The target was HxsD, a His-Xaa-Ser system protein from Bartonella, modelled with this sequence: MSNRVILEFDCVVYSSTAIQKAAYRAMNFMLVHIDLNEEKIICICEPTSDADNDQFEKAIQEFKKDVLDYSLREKIRDETTPIRNLILGIAFSKTGAGSE

The starting binder was a 125-residue nanobody: QVQLQESGGGLVQAGGSLRLSCAASGHTSSIGLMGWFRQAPGKEREFVGAILLSVGITSYADSVKDRFTISRDNAKNTVYLEMNNLKPEDTAVYYCAAQRKGRDIRLSEEYFDYWGQGTQVTVSS

Predicted complex (target, then binder):
Amino acid sequence: MSNRVILEFDCVVYSSTAIQKAAYRAMNFMLVHIDLNEEKIICICEPTSDADNDQFEKAIQEFKKDVLDYSLREKIRDETTPIRNLILGIAFSKTGAGSE
Amino acid sequence: QVQLQESGGGLVQAGGSLRLSCAASGHTSSIGLMGWFRQAPGKEREFVGAILLSVGITSYADSVKDRFTISRDNAKNTVYLEMNNLKPEDTAVYYCAAQRKGRDIRLSEEYFDYWGQGTQVTVSS
């Protein structure tokens, strides 16, 4: 019934724009409610009526990956070329969505 | 470990109000979410509502969202459930439950690490 997942993202590391793009891509299997305070972006995720439990869990993991991917693309686009190229090999993250 | 203790249950007439408390003790700094479940006789335990302790954001079951309010007192490690406009179908044992920090927060009961003993709420017609 209340199969909701709450994710916290640090505003210093992630942008609300990246999170909104990731939420849009996930909308087939989950709905994401985005809440902001000064330091955190809170995502309340719930499955759509069409999603079974496995699809929802996969959508959560894909959402976390998309948030990281879109945030990295924004950083590369916004910075000068030398710094952007240095971070291309980065699989690391201080993300609230991933393991370190 | 963490111990949870509910209080405030009792008998109340339909249309009335009641406030439940859940005091946490032990390693309370490890708790990320506190919430409430209820179980009516012969039914499965169902989610009522929860509060994310980091930012104070709440989530409620649809059946109660306009009538119940969850609040917190972080200094006392206590969460409250204020129940208004109570109906006979709200009669149940109400359980406080908590989830540790350090992973995705989930509102399904199997992800709650700590549970109270429950407090009975009875709403007479």

Residues are numbered sequentially along each chain, not by an antibody scheme. The site centred on the target's N-terminal stretch from Arg4 to Glu8, with which the binder's CDR3 loop paired backbone to backbone. On one side, CDR3 formed salt bridges with Glu57 and Lys64 of a target helix. On the other, CDR2 lay against the target strands carrying Asp35 and Ile42. All structures and outcomes described here were computed, and none was tested in the laboratory.

## Step 1: S54N

The replacement S54N, in CDR2, left predicted binding essentially unchanged. Serine had hydrogen-bonded to the target's Glu8 and asparagine did the same, so either small polar side chain appeared adequate. The starting design remained the parent sequence, the best design so far and the basis for the next step.

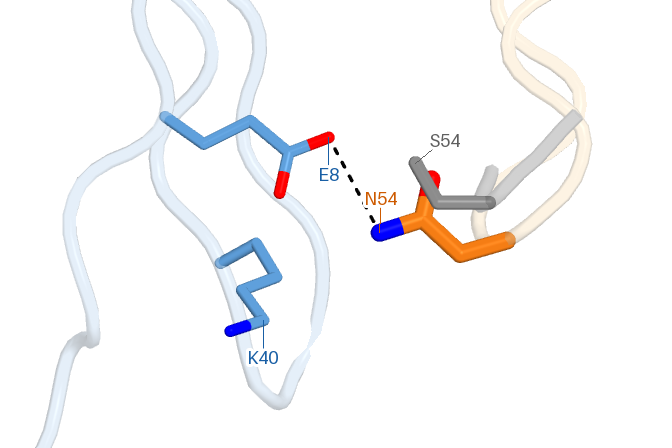
S54N beside the target's Glu8 and Lys40, with the old side chain in gray, the new one in orange and target residues in blue. Here and below, any dashes link polar atoms that lie close in one sampled model; only those that persist from model to model count as bonds in the text.

## Step 2: I105W

With I105W in CDR3, the nanobody was predicted to bind better. Isoleucine had rested on the target's Ile6 and paired with its backbone. Tryptophan kept both interactions and also reached Glu8. Nearby, the binder's Arg103 gained a backbone hydrogen bond with Glu8, and its Leu107 came against Ile6. The broad indole ring probably covered more of the strand and helped extend the pairing. I105W was carried forward.

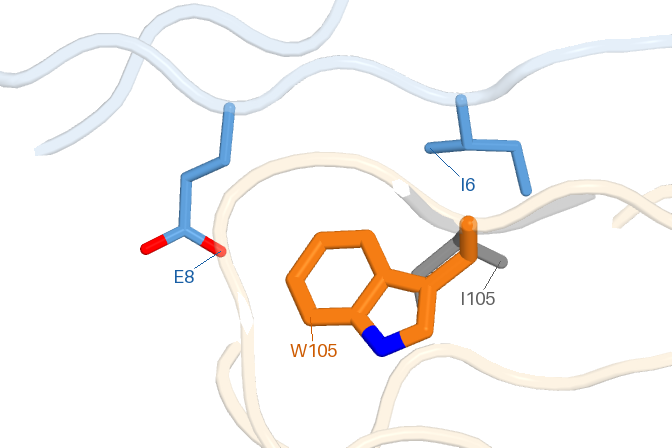
I105W with the target's Ile6 and Glu8.

## Step 3: I57V, D104N and R106E

Combining I57V in CDR2 with D104N and R106E in CDR3 reduced predicted binding. The variant could not be placed reliably, so only the old contacts offered clues. The binder's Ile57 had touched the target's Asp35 and Ile42, while Asp104 and Arg106 had formed salt bridges with the target's Lys64 and Glu57, respectively. A glutamate facing Glu57 may have been repelled, but its effect could not be separated from the others.

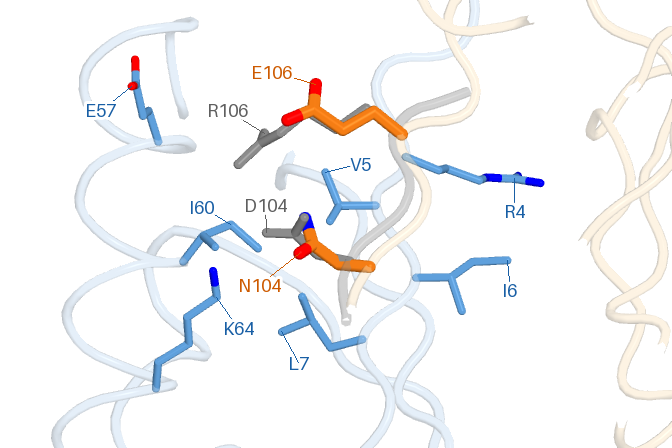
D104N and R106E near the target's Val5, Leu7, Glu57 and Lys64.

## Step 4: S59T and S108R

Predicted binding improved when S59T in CDR2 was paired with S108R in CDR3. Threonine preserved serine's hydrogen bond to the target's Arg4 while adding a methyl group. At position 108, a hydrogen bond to the backbone of the target's Ser2 gave way to one from the longer arginine to Asn3. Either replacement could have supplied the gain, and both entered the parent sequence.

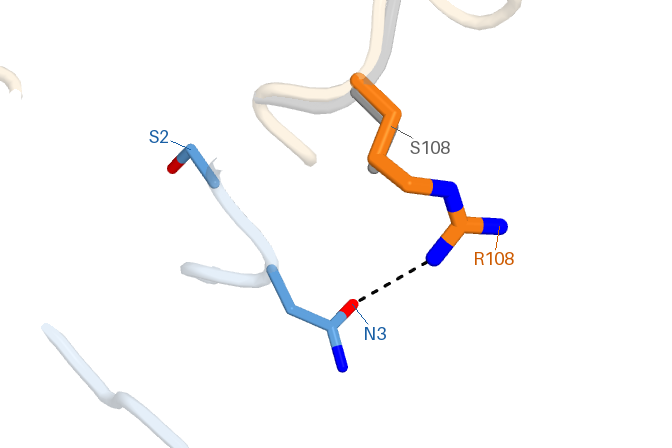
S108R next to the target's Ser2 and Asn3.

## Step 5: R103M, W105F and L107D

The CDR3 variant carrying R103M, W105F and L107D was predicted to bind worse. Backbone pairing survived at all three positions. Met103 exchanged a salt bridge with the target's Asp10 for contact with Phe9 and Lys64, and Phe105 lost the packing on the target's Ile6 and Glu8. Asp107 made new hydrogen bonds to the target's Ser2 and Arg4 but no longer covered Ile6. Uncovering that hydrophobic side chain plausibly cost more than the new contacts returned.

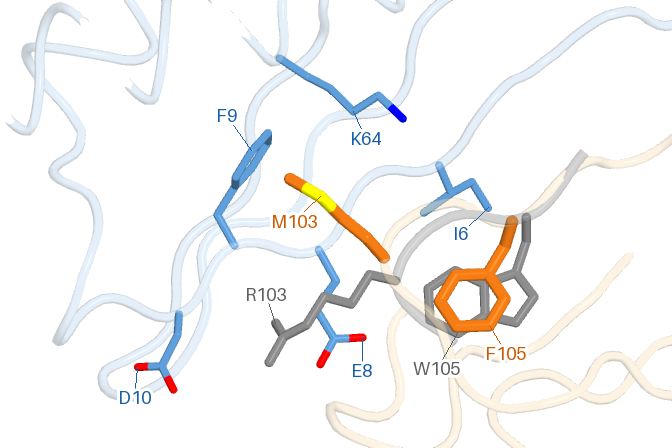
R103M and W105F with the target's Ile6, Glu8, Phe9, Asp10 and Lys64.

## Step 6: R106G and R108S

R106G, together with the reversion R108S, reduced predicted binding. Arg106 had lain against the target's Val5 and paired with Glu57, whereas glycine only grazed Arg4 and Val5. Ser108 lacked arginine's hydrogen bond to the target's Asn3. Both losses may have mattered, as may the flexibility that glycine adds to a loop.

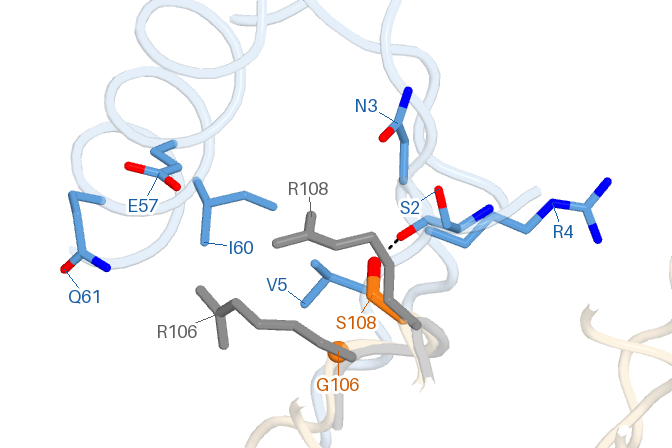
R106G and R108S near the target's Asn3, Arg4, Val5 and Glu57.

## Step 7: W105N

On its own, W105N gave a design predicted to bind worse. Asparagine stayed against the target's Ile6 and even added a hydrogen bond to its backbone. However, it did not pack against Glu8, and the binder's Arg103 lost its backbone bond to that residue. This reversed gains made in step 2, suggesting that broad coverage was worth more here than an extra polar contact.

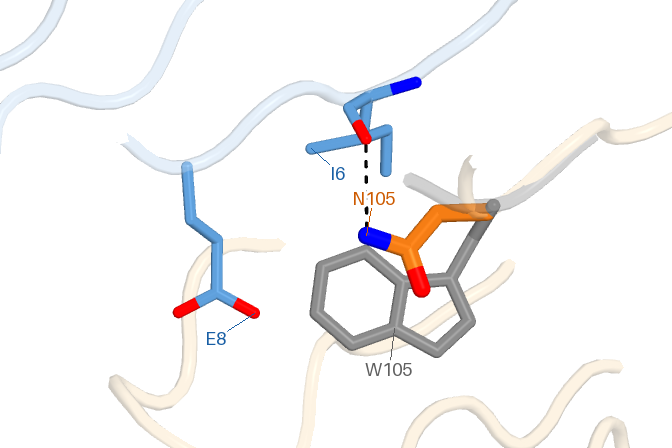
W105N beside the target's Ile6 and Glu8.

## Step 8: I57L and R106G

Predicted binding was greatly reduced by I57L with R106G, and no dependable arrangement of the complex emerged. Glycine again removed the side chain that had engaged the target's Val5 and Glu57. Leucine, branched differently from isoleucine, may also have fitted poorly over the target's Asp35 and Ile42, although it was never tried alone.

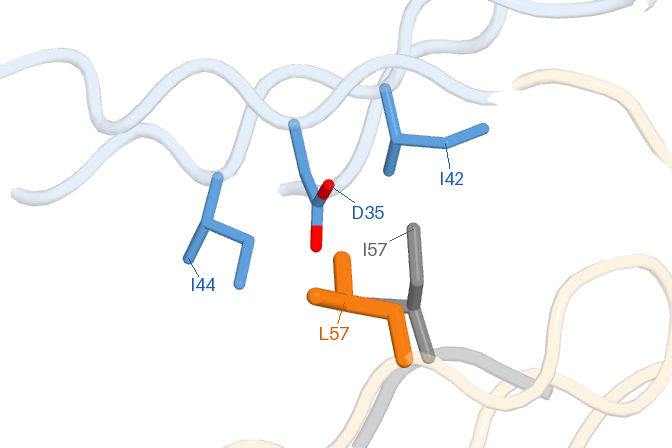
I57L with the target's Asp35, Ile42 and Ile44.

## Step 9: L52Y

With the single CDR2 replacement L52Y, the nanobody was predicted to bind far worse. Tyrosine retained leucine's contact with the target's Ile42, reached Ile6 and hydrogen-bonded to Glu8. Yet the binder's Ser54 lost its own bond to Glu8, and its Val55 lost contact with the target's Lys40. The larger ring seemingly made its contacts at the expense of its neighbours in the loop.

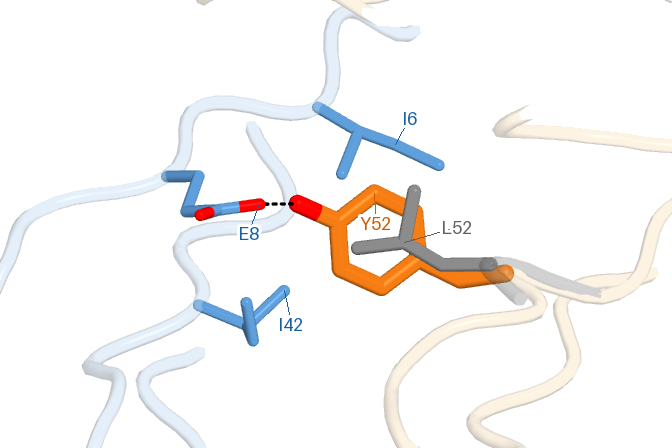
L52Y among the target's Ile6, Glu8 and Ile42.

## Step 10: L33I and R103K

L33I in CDR1 and R103K in CDR3 made no appreciable difference to predicted binding. Either residue at position 33 merely brushed the target's Ile6. Lys103 kept the backbone bond with the target's Glu8 and the salt bridge with Asp10. It added packing and a salt bridge with Glu8, but sat close to the target's like-charged Lys40, which may have offset the gain. The parent sequence was retained.

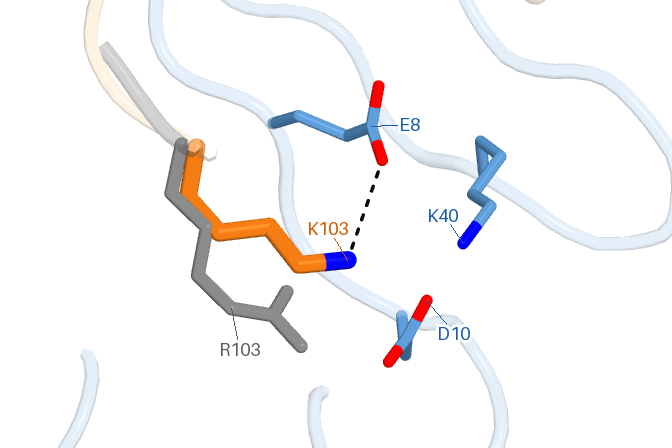
R103K near the target's Glu8, Asp10 and Lys40.

## Step 11: R106I and L107W

The pair R106I and L107W sharply reduced predicted binding, leaving the binder's position uncertain. Isoleucine could not replace arginine's salt bridge with the target's Glu57. Tryptophan may have been too bulky for the space that leucine had occupied against the target's Arg4 and Ile6.

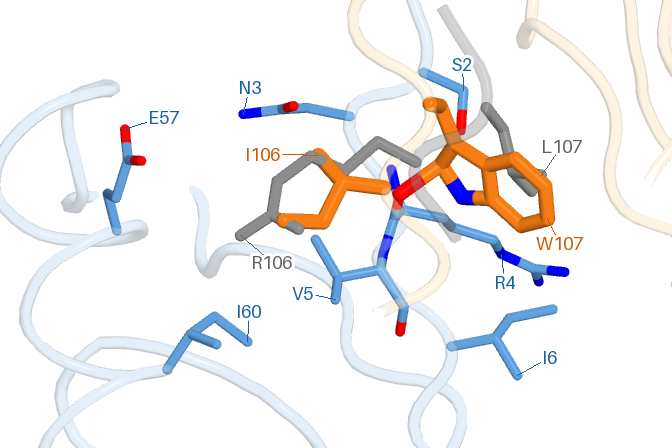
R106I and L107W with the target's Arg4, Val5, Ile6 and Glu57.

## Step 12: W105I, R106S and L107I

A design with W105I, R106S and L107I was predicted to bind far worse, and its contacts could not be assigned reliably. In the parent sequence, these three residues had run along the target from Arg4 to Glu8. Losing the indole ring and the charge facing the target's Glu57 together was a likely cause, while the part played by L107I remained unknown.

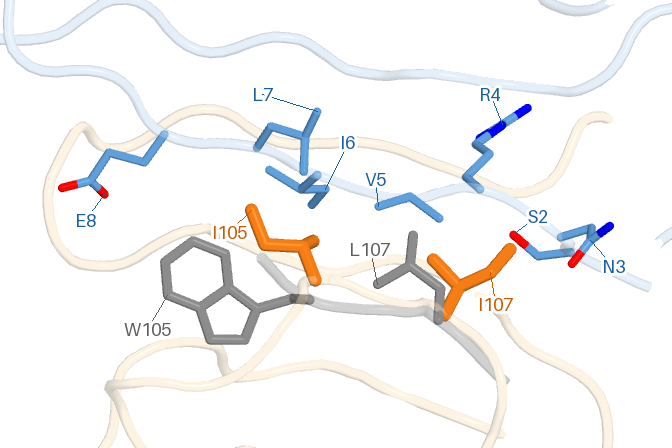
W105I and L107I, overlaid on the pose of the parent sequence, along target residues Ser2 to Glu8.

## Step 13: L107R and R108L

After L107R and R108L, which swapped two neighbouring side chains, predicted binding fell steeply and no convincing complex was obtained. In the old arrangement, arginine would have brought a charge to the target's hydrophobic Ile6 and positive Arg4. Leucine at 108 could not have made the side-chain hydrogen bond to the target's Asn3. The order of these residues therefore seemed to matter, since their composition was unchanged.

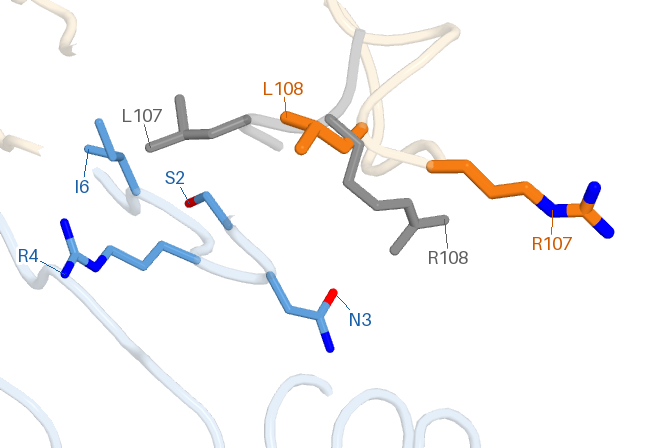
L107R and R108L, overlaid on the pose of the parent sequence, with the target's Ser2, Asn3, Arg4 and Ile6.

## Step 14: W105M

W105M reduced predicted binding. Methionine maintained the backbone bond with the target's Ile6 and touched Glu8, but no longer packed against Ile6. As with asparagine, the binder's Arg103 lost its backbone bond to Glu8. A slender, flexible side chain apparently could not span both target residues as the indole had.

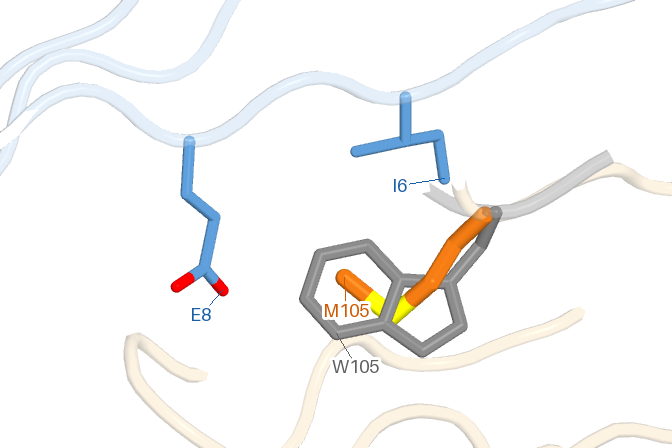
W105M next to the target's Ile6 and Glu8.

## Step 15: V55T, D104M and R106K

With V55T in CDR2 and D104M and R106K in CDR3, the design was predicted to bind better. Thr55 kept valine's contacts with the target's Lys40 and Ile42, and Lys106 kept arginine's with the target's Val5 and Glu57. Met104 gave up the salt bridge with the target's Lys64 and lay against Val5 as well as Leu7. Elsewhere, the binder's Leu52 reached Ile6, and its Arg103 gained a salt bridge with Glu8 while nearing the like-charged Lys40.

Better hydrophobic coverage by methionine was a plausible explanation, but no variant isolated it. All three replacements were carried forward.

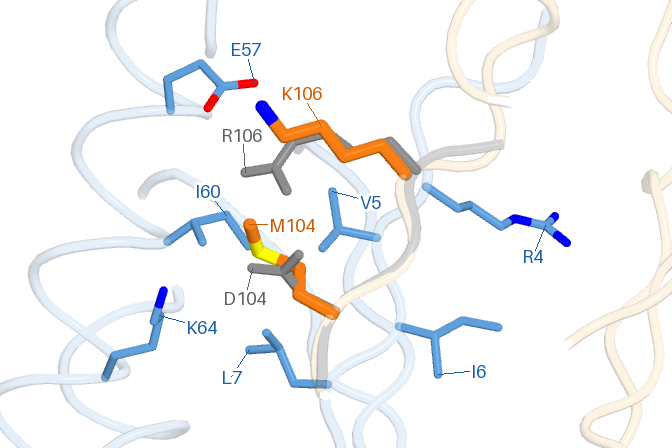
D104M and R106K with the target's Val5, Leu7, Glu57 and Lys64.

## Step 16: M104F

Predicted binding was reduced by M104F. Phenylalanine kept methionine's contacts with the target's Val5 and Leu7 and added one with Ile60 in the helix, so the contacts did not explain the result. Methionine was retained.

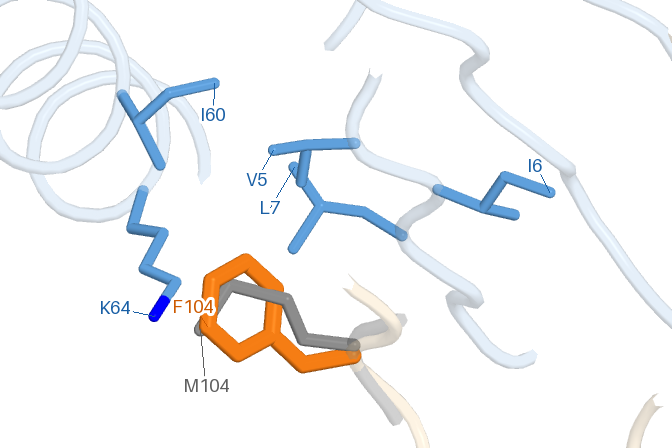
M104F beside the target's Val5, Leu7 and Ile60.

## The resulting design

The best design came from step 15 and carried V55T, S59T, D104M, W105 in place of the original isoleucine, R106K and S108R. It was predicted to bind far better than the starting nanobody, and its interface was modelled with confidence.

Its sequence was: QVQLQESGGGLVQAGGSLRLSCAASGHTSSIGLMGWFRQAPGKEREFVGAILLSTGITTYADSVKDRFTISRDNAKNTVYLEMNNLKPEDTAVYYCAAQRKGRMWKLREEYFDYWGQGTQVTVSS

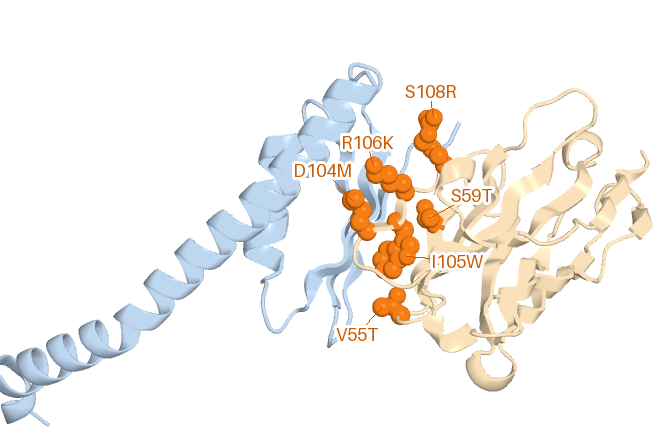
The whole final complex, with the target in pale blue, the binder in pale orange and side chains that differ from the start as orange spheres.

The predictions favored a binder whose CDR3 paired with the target's N-terminal backbone, through positions 103, 105 and 107 opposite Glu8, Ile6 and Arg4. The clearest preference was for tryptophan at 105, the only residue tried there that packed on both Ile6 and Glu8. Combined replacements pointed, less directly, to leucine at 107 over Ile6, arginine or lysine at 106 facing Glu57, and either of those basic residues at 103 near Asp10. Methionine suited position 104 over the target's Val5 and Leu7, where the salt bridge to Lys64 proved dispensable, and arginine at 108 lay beside Asn3.

In CDR2, the favored design held Leu52, Thr55 and Ile57 against the target's Ile42, a small hydrogen-bonding residue at 54 for Glu8, and a hydroxyl at 59 for Arg4. The binder's framework residues Tyr60 and Asp62 also engaged Arg4. The predictions argued against tyrosine at 52, phenylalanine at 104 and smaller side chains at 105, and against combinations that removed the positive charge at 106 or put a charged or bulky residue at 107.